Student: The target is a DNA alkylation repair protein from an Acidobacteriota bacterium, with this sequence: MCFNLFDRTPHAWAKVTQWSSSKDEFVKRTAFALLWSLSVHDKRAGNEPFVQGLVLVERADDDERNFVKKAVNMALRAIGKRNRALNTAAVSVARRLAGSRNATARWVGKDALRETVGRSEETIKRPLTLSAMCCPSQTAPPTP

The starting design is a 74-residue minibinder: MSIHHQVLLDLRDIYKDMGDDVLAKQGVKEAEKYINRMENDGLESVSSEELDEIMDSFMKHMAKYYKLKEKLNQ

Computed backbone of the complex, before any changes:
Amino acid sequence: MCFNLFDRTPHAWAKVTQWSSSKDEFVKRTAFALLWSLSVHDKRAGNEPFVQGLVLVERADDDERNFVKKAVNMALRAIGKRNRALNTAAVSVARRLAGSRNATARWVGKDALRETVGRSEETIKRPLTLSAMCCPSQTAPPTP
Amino acid sequence: MSIHHQVLLDLRDIYKDMGDDVLAKQGVKEAEKYINRMENDGLESVSSEELDEIMDSFMKHMAKYYKLKEKLNQ
Repeated sequence: MCFNLFDRTPHAWAKVTQWSSSKDEFVKRTAFALLWSLSVHDKRAGNEPFVQGLVLVERADDDERNFVKKAVNMALRAIGKRNRALNTAAVSVARRLAGSRNATARWVGKDALRETVGRSEETIKRPLTLSAMCCPSQTAPPTP
Repeated sequence: MSIHHQVLLDLRDIYKDMGDDVLAKQGVKEAEKYINRMENDGLESVSSEELDEIMDSFMKHMAKYYKLKEKLNQ
């Protein structure tokens, strides 16, 4: 929900950068949810903002908080699906992460490589809906 | 329909779904202020800069809400 709305505003890209540096778990995971949403929905953007998005992904690669690392991983994968140039850049980042001494970074990188290199795009499942993370209609999202 | 108007309507609905706490009521009140301005004074009456501030205000409210929710679920 929130990322669906915000990704169409003129402020979306600035907010990705601004919110990605927050110490607050919700704010930081929302930054990467927004980056994911832009990666999927913004067909008009060139590659430059997504290359910057990869810098933010790598900067956050050691955040162990479950919802943050999942959002970081989802954004990395979504950028890699946009086109060949961004795929090459995203794979390069994922390989650096997979070789990291940090366990969270390794997970983020290895998981992204598994989807980007080894899995068929035709079996793409619906991603975890980040609107449940932004939409607090109840204490928890509907039963998984 | 204006993206600003749609954003404000959806933010209000999100705040309403948060329940009866102070943060939710504050959010509804804030969103309705801007919705009413747009409906009475035209779509351009809420500037791009104001939309930016509304987005940050929403994030602050949501961050506080989730911290409270996390504590109550323990």

How does it sit on the target?

Tutor: All structures and binding effects here come from computer prediction, not experiment. The binder's third helix supplies most of the interface. Its M55 and F58 rest on target F6, its M62 and Y66 cover target F26, and its M59 nestles among target W19, F26, V27 and T30.

Polar contacts border this hydrophobic patch. Binder D52 and D56 form salt bridges with target K15, and binder K67 forms one with target D24. Hydrogen bonds join binder S48 to target H11, and binder D56 to target Q18 and W19. From the first helix, binder D10, L11 and I14 touch target L5, F6 and M1, respectively.

Each step is compared with the reference, the best design so far, beginning with this one.

Student: What does the mutation A63E, in the binder's third helix, do?

Tutor: It is predicted to leave binding about the same. Alanine only grazes target D24, F26 and V27. With glutamate the binder shifts, placing E63 against target H41, while its first helix gains contacts with target P10, H11 and W19. The new arrangement brings no clear advantage, so the reference stays.

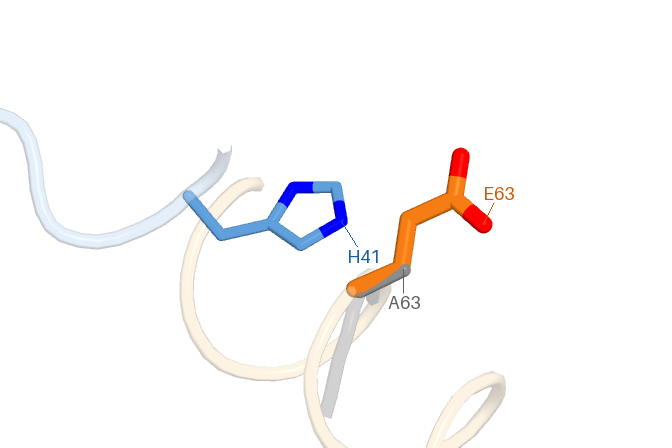
A63E with the old binder overlaid on the new pose, showing the old side chain in gray, the new one in orange and target H41 in blue. In every panel, a dashed line is a polar contact in that particular model; some don't hold up in repeat predictions, and the text doesn't count them.

Student: What about M55L, on the same helix?

Tutor: That is predicted to weaken binding greatly. Methionine lies against target F6 and H11, whereas the leucine variant has no reliable placement. Both are hydrophobic, but leucine is shorter and branched, so this spot may need methionine's reach and flexibility.

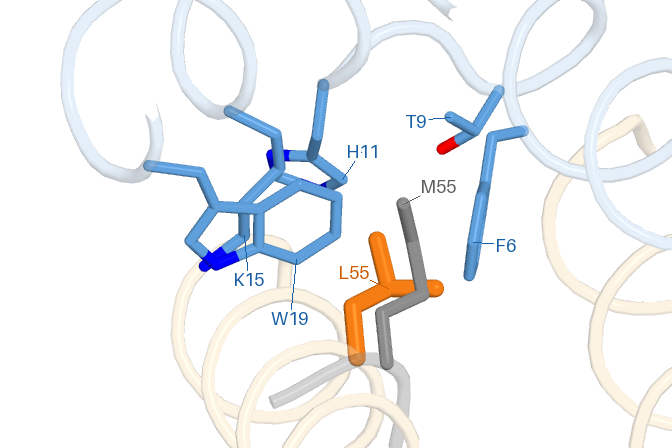
M55L among target F6, T9, H11, K15 and W19.

Student: And K69T, toward the end of that helix?

Tutor: Binding is predicted to weaken. The lysine merely brushes target T139, so its contacts do little to explain why the pose becomes uncertain. Threonine's lower preference for helices might contribute.

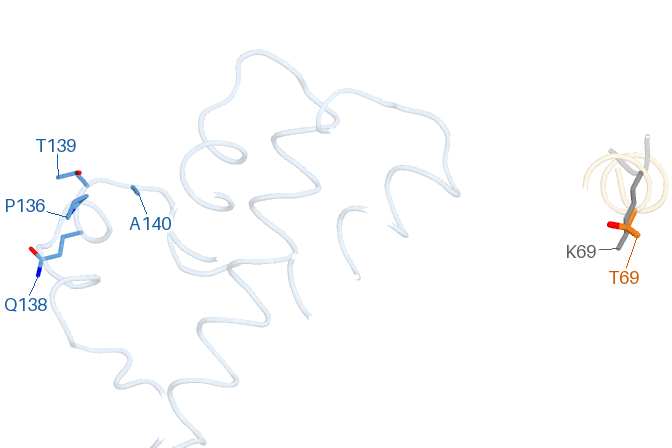
K69T near target P136, Q138, T139 and A140.

Student: How do A63V and N73A fare together?

Tutor: The pair is predicted to weaken binding. Binder A63 sits lightly beside target D24, F26 and V27, while N73, near the binder's end, has no lasting partner. The variant cannot be placed with confidence, and this step alone cannot separate the mutations.

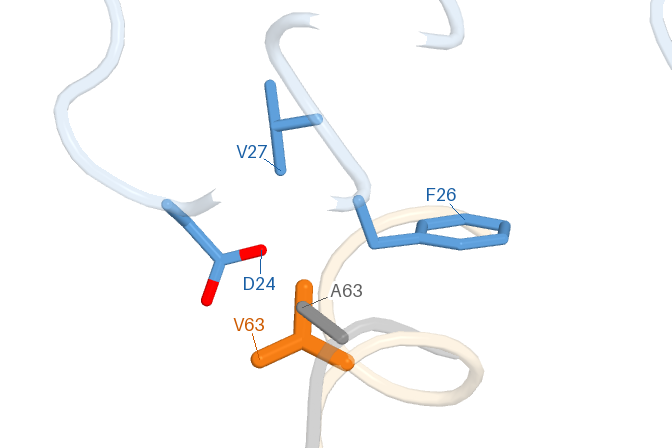
A63V beside target D24, F26 and V27.

Student: What happens with Y66R?

Tutor: It is predicted to weaken binding sharply. Tyrosine leans on target F26, and with arginine no dependable pose emerges. A flexible, charged side chain is probably a poor substitute for an aromatic ring against that phenylalanine.

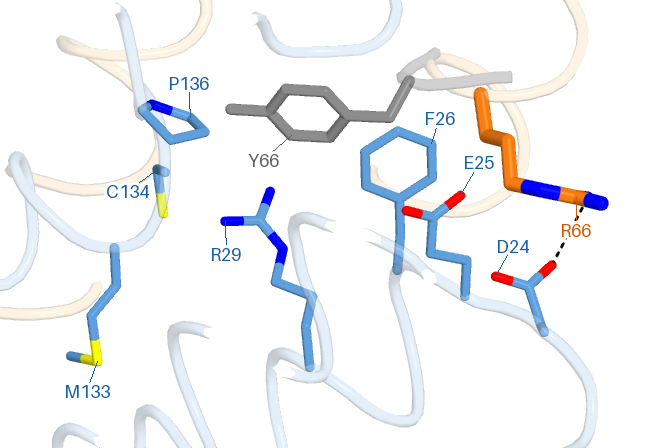
Y66R with nearby target residues, including D24, E25, F26 and R29.

Student: And A63V by itself?

Tutor: This too is predicted to weaken binding, so the earlier loss does not require N73A. Alanine's light touch on target D24, F26 and V27 gives way to an uncertain pose. Valine branches close to the backbone, which may crowd the site or destabilize the helix.

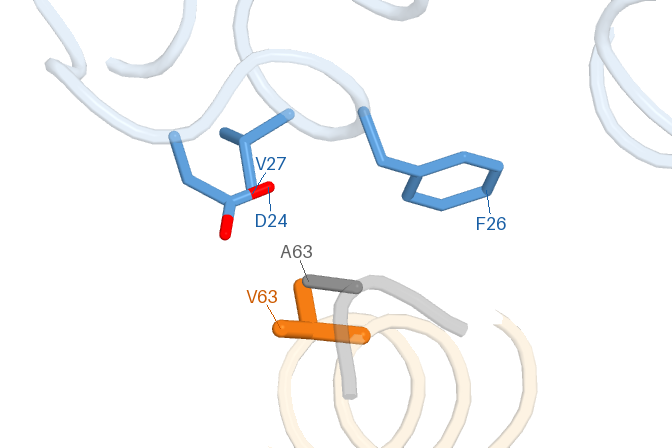
A63V with target D24, F26 and V27 around it.

Student: Suppose D17Y, in the first helix, is combined with M55L?

Tutor: Together they are predicted to weaken binding greatly. Binder D17 has no steady contact to lose, but M55 meets target F6 and H11, and replacing them leaves no trustworthy pose. Since M55L alone is similarly costly, this says little about D17Y.

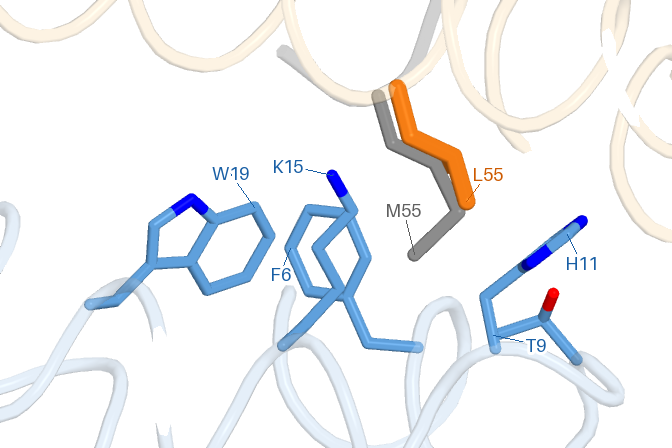
M55L shown with target F6, T9, H11, K15 and W19.

Student: What does L51V do in the third helix?

Tutor: Valine there is predicted to weaken binding. Leucine only skims target H11, which hardly explains the variant's uncertain placement. Perhaps it supports the binder's own fold better than the smaller, less helix-friendly valine.

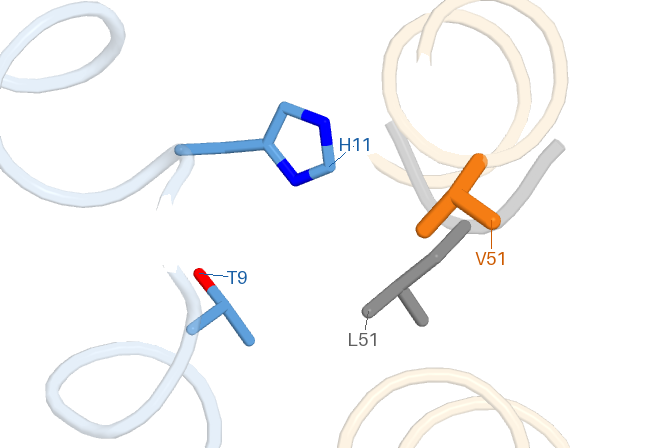
L51V next to target T9 and H11.

Student: How about F58R?

Tutor: Binding is predicted to weaken severely. The binder's phenylalanine presses against target F6, and the arginine variant finds no convincing pose. The likely cost is trading a contact between nonpolar rings for a charge that prefers water.

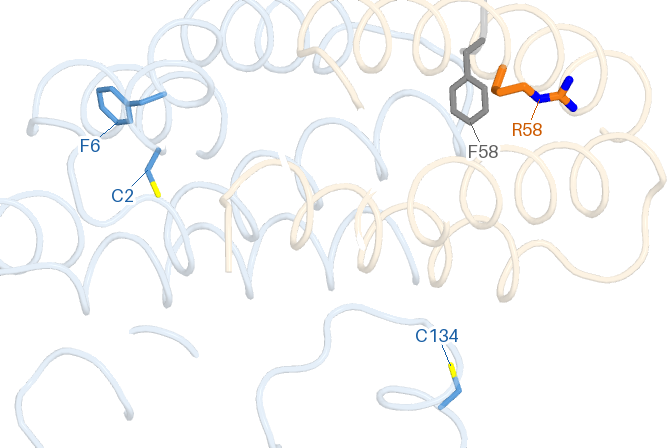
F58R near target C2, F6 and C134.

Student: And M59I with A63P?

Tutor: This step is predicted to weaken binding greatly, so the starting design remains the reference. Binder M59 fits among target W19, F26, V27 and T30, with binder A63 at the edge of that patch, and the variant has no reliable pose. Isoleucine may fit poorly, and proline may disrupt the helix because it cannot donate a backbone hydrogen bond. Either or both could be responsible.

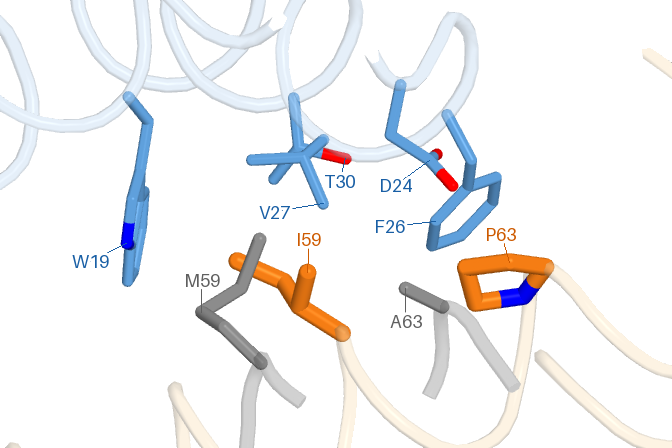
M59I and A63P with target W19, D24, F26, V27 and T30.

Student: What comes of S48Y with Y66W, toward opposite ends of the third helix?

Tutor: They are predicted to strengthen binding greatly, and both enter the new reference. Binder Y48 loses serine's side-chain hydrogen bond to target H11 but keeps the backbone one, and now lies against target P10 and H11. Binder W66 retains the contact with target F26 and also reaches target F67. The pose shifts, and binder M55 gains contact with target K15. Broader aromatic surfaces plausibly extend the packing, though this step cannot divide the credit.

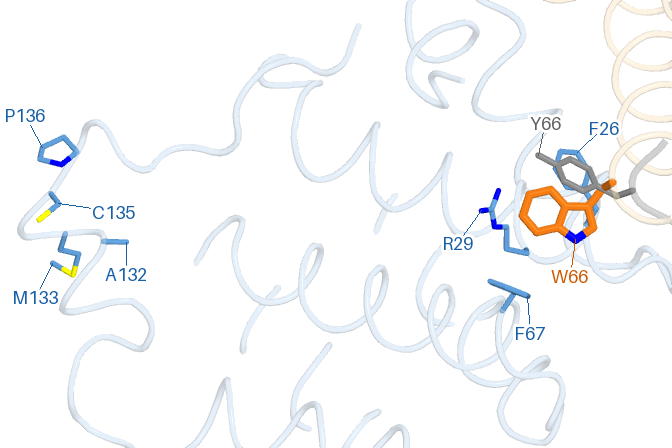
Y66W with surrounding target residues, including F26, R29 and F67.

Student: On that reference, what does F58L do?

Tutor: It is predicted to weaken binding drastically. Phenylalanine rests on target F6, and the leucine variant cannot be placed reliably. With arginine and leucine both faring badly, hydrophobicity alone seems insufficient; the ring's size and flat shape probably matter.

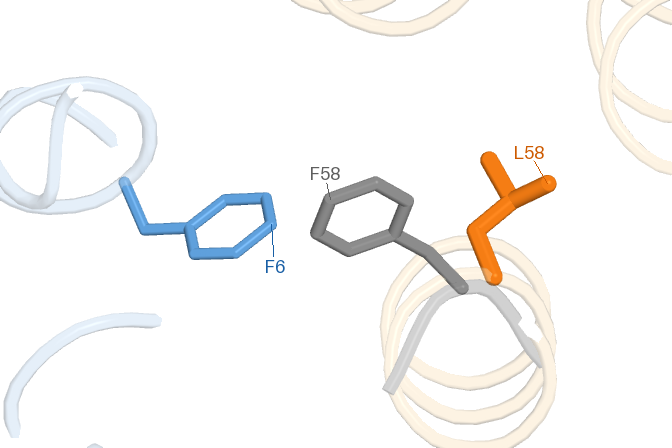
F58L beside target F6, with the variant overlaid on the earlier design's pose.

Student: What about D10S, in the first helix?

Tutor: Serine is predicted to strengthen binding, and it joins Y48 and W66 in the reference. Aspartate lies against target L5, whereas serine scarcely reaches it, and binder L11 loses its contact with that leucine too. Lost contacts do not explain a gain. One possibility is that removing a charge beside a hydrophobic residue lowers the cost of shedding water.

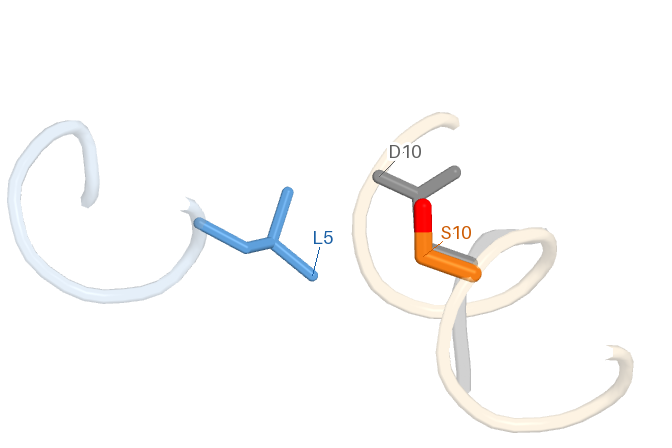
D10S next to target L5.

Student: What if W66Y restores the tyrosine?

Tutor: Predicted binding is essentially unchanged, and the reference keeps W66. Tyrosine still meets target F26, although the contact with target F67 goes, as does that between binder A63 and target F26. Either ring seems adequate, which suggests that S48Y supplies much of the earlier pair's gain.

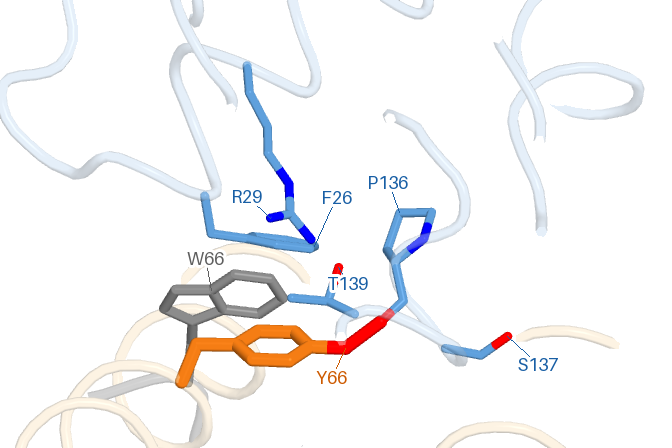
W66Y near target F26, R29 and P136, with the old binder overlaid on the new pose.

Student: How does D52N, in the third helix, fare?

Tutor: It is predicted to weaken binding greatly. Asparagine still touches target H11, but the salt bridge to target K15 becomes a hydrogen bond, and binder M55 loses contact with target W19. Because aspartate and asparagine are so alike in shape, the negative charge is probably what matters.

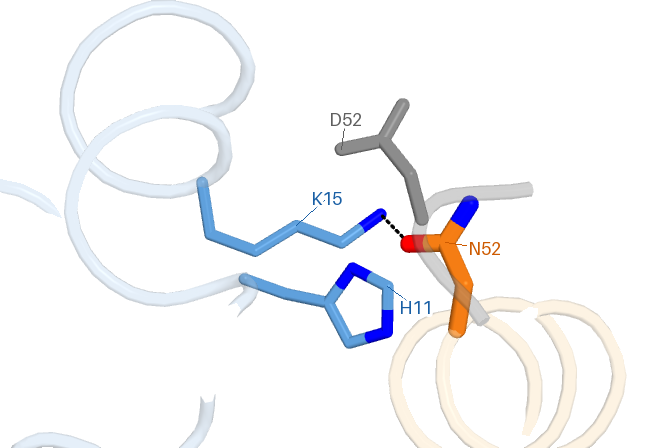
D52N with target H11 and K15.

Student: And A63E on the current reference?

Tutor: This time it is predicted to weaken binding sharply. Alanine now sits against target F26, and glutamate leaves the pose uncertain. It may be too bulky there, or be repelled by target D24 and E25. The starting design accommodates the same mutation with a shift in pose, which this interface may not allow.

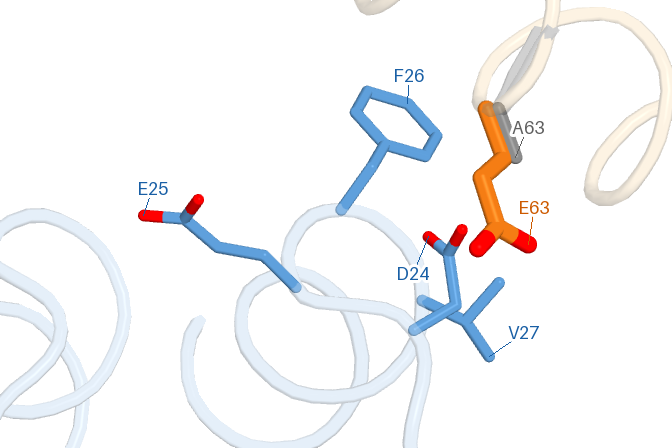
A63E near target D24, E25, F26 and V27, with the variant overlaid on the earlier design's pose.

Student: What do D52N and W66Y do together?

Tutor: The combination is predicted to weaken binding greatly. Binder N52 again offers target K15 a hydrogen bond in place of a salt bridge. Binder Y66 keeps target F26 and exchanges target F67 for P136, while binder A63 loses target F26. Judging from the single mutations, D52N is the likely cause.

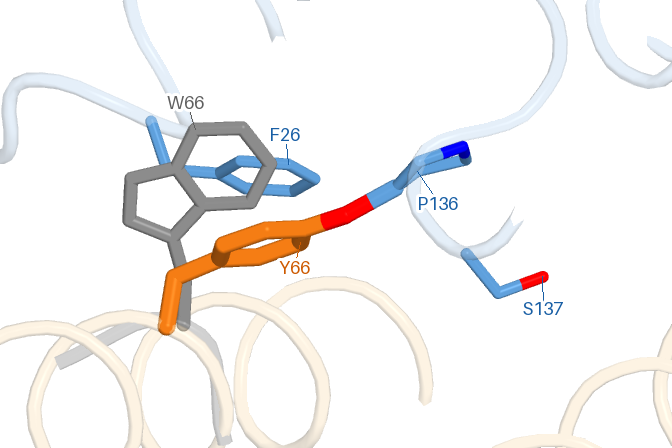
W66Y beside target F26, P136 and S137, with the old binder overlaid on the new pose.

Student: And I3E, in the first helix, with Y48S?

Tutor: Binding is predicted to weaken severely, so neither is kept. Binder I3 lies against target R8 and T9, and binder Y48 against target P10 and H11, while the variant has no dependable pose. Both mutations remove nonpolar surface facing the same stretch of target, which may explain the loss, but neither is isolated.

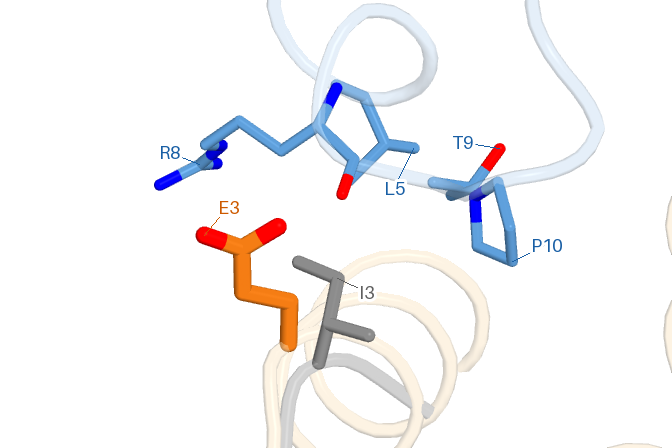
I3E among target L5, R8, T9 and P10.

Student: Which design comes out best overall?

Tutor: The one carrying D10S, S48Y and Y66W, which together are predicted to strengthen binding greatly over the start. Its sequence is: MSIHHQVLLSLRDIYKDMGDDVLAKQGVKEAEKYINRMENDGLESVSYEELDEIMDSFMKHMAKYWKLKEKLNQ

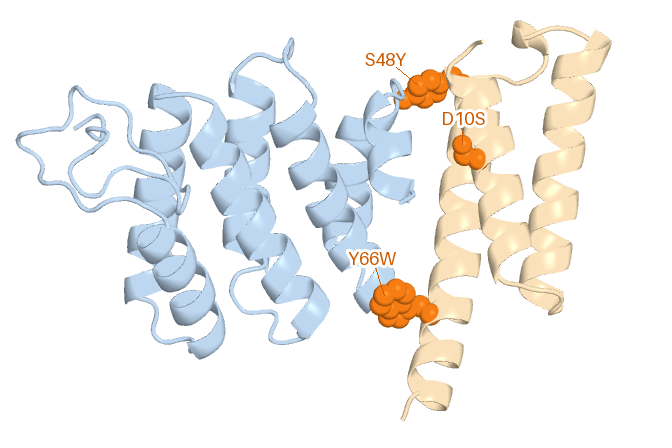
The whole final complex, with the target in pale blue, the binder in pale orange and side chains that differ from the start as orange spheres.

Student: So what does this target want from a binder?

Tutor: The predictions favor a helix with a closely fitted hydrophobic face over target F6, W19 and F26. On the binder, that means methionine at 55, phenylalanine at 58 and a small alanine at 63. Binder M59 is central too, though never changed alone. Aromatic rings suit both ends of this face: tyrosine at 48 against target P10 and H11, and tryptophan or tyrosine at 66 against target F26.

At the border, they favor a negative charge at binder 52, joining binder D56 in pairing with target K15. In the first helix, serine is preferred to aspartate at 10, near target L5, and I3 supplies packing against target R8 and T9.

They disfavor arginine at binder 58 or 66, neutralizing 52, enlarging 63, and side chains that branch near the backbone at 51 or 69. Even mild-looking swaps deserve caution, since leucine at binder 55 or 58 is predicted to weaken binding greatly.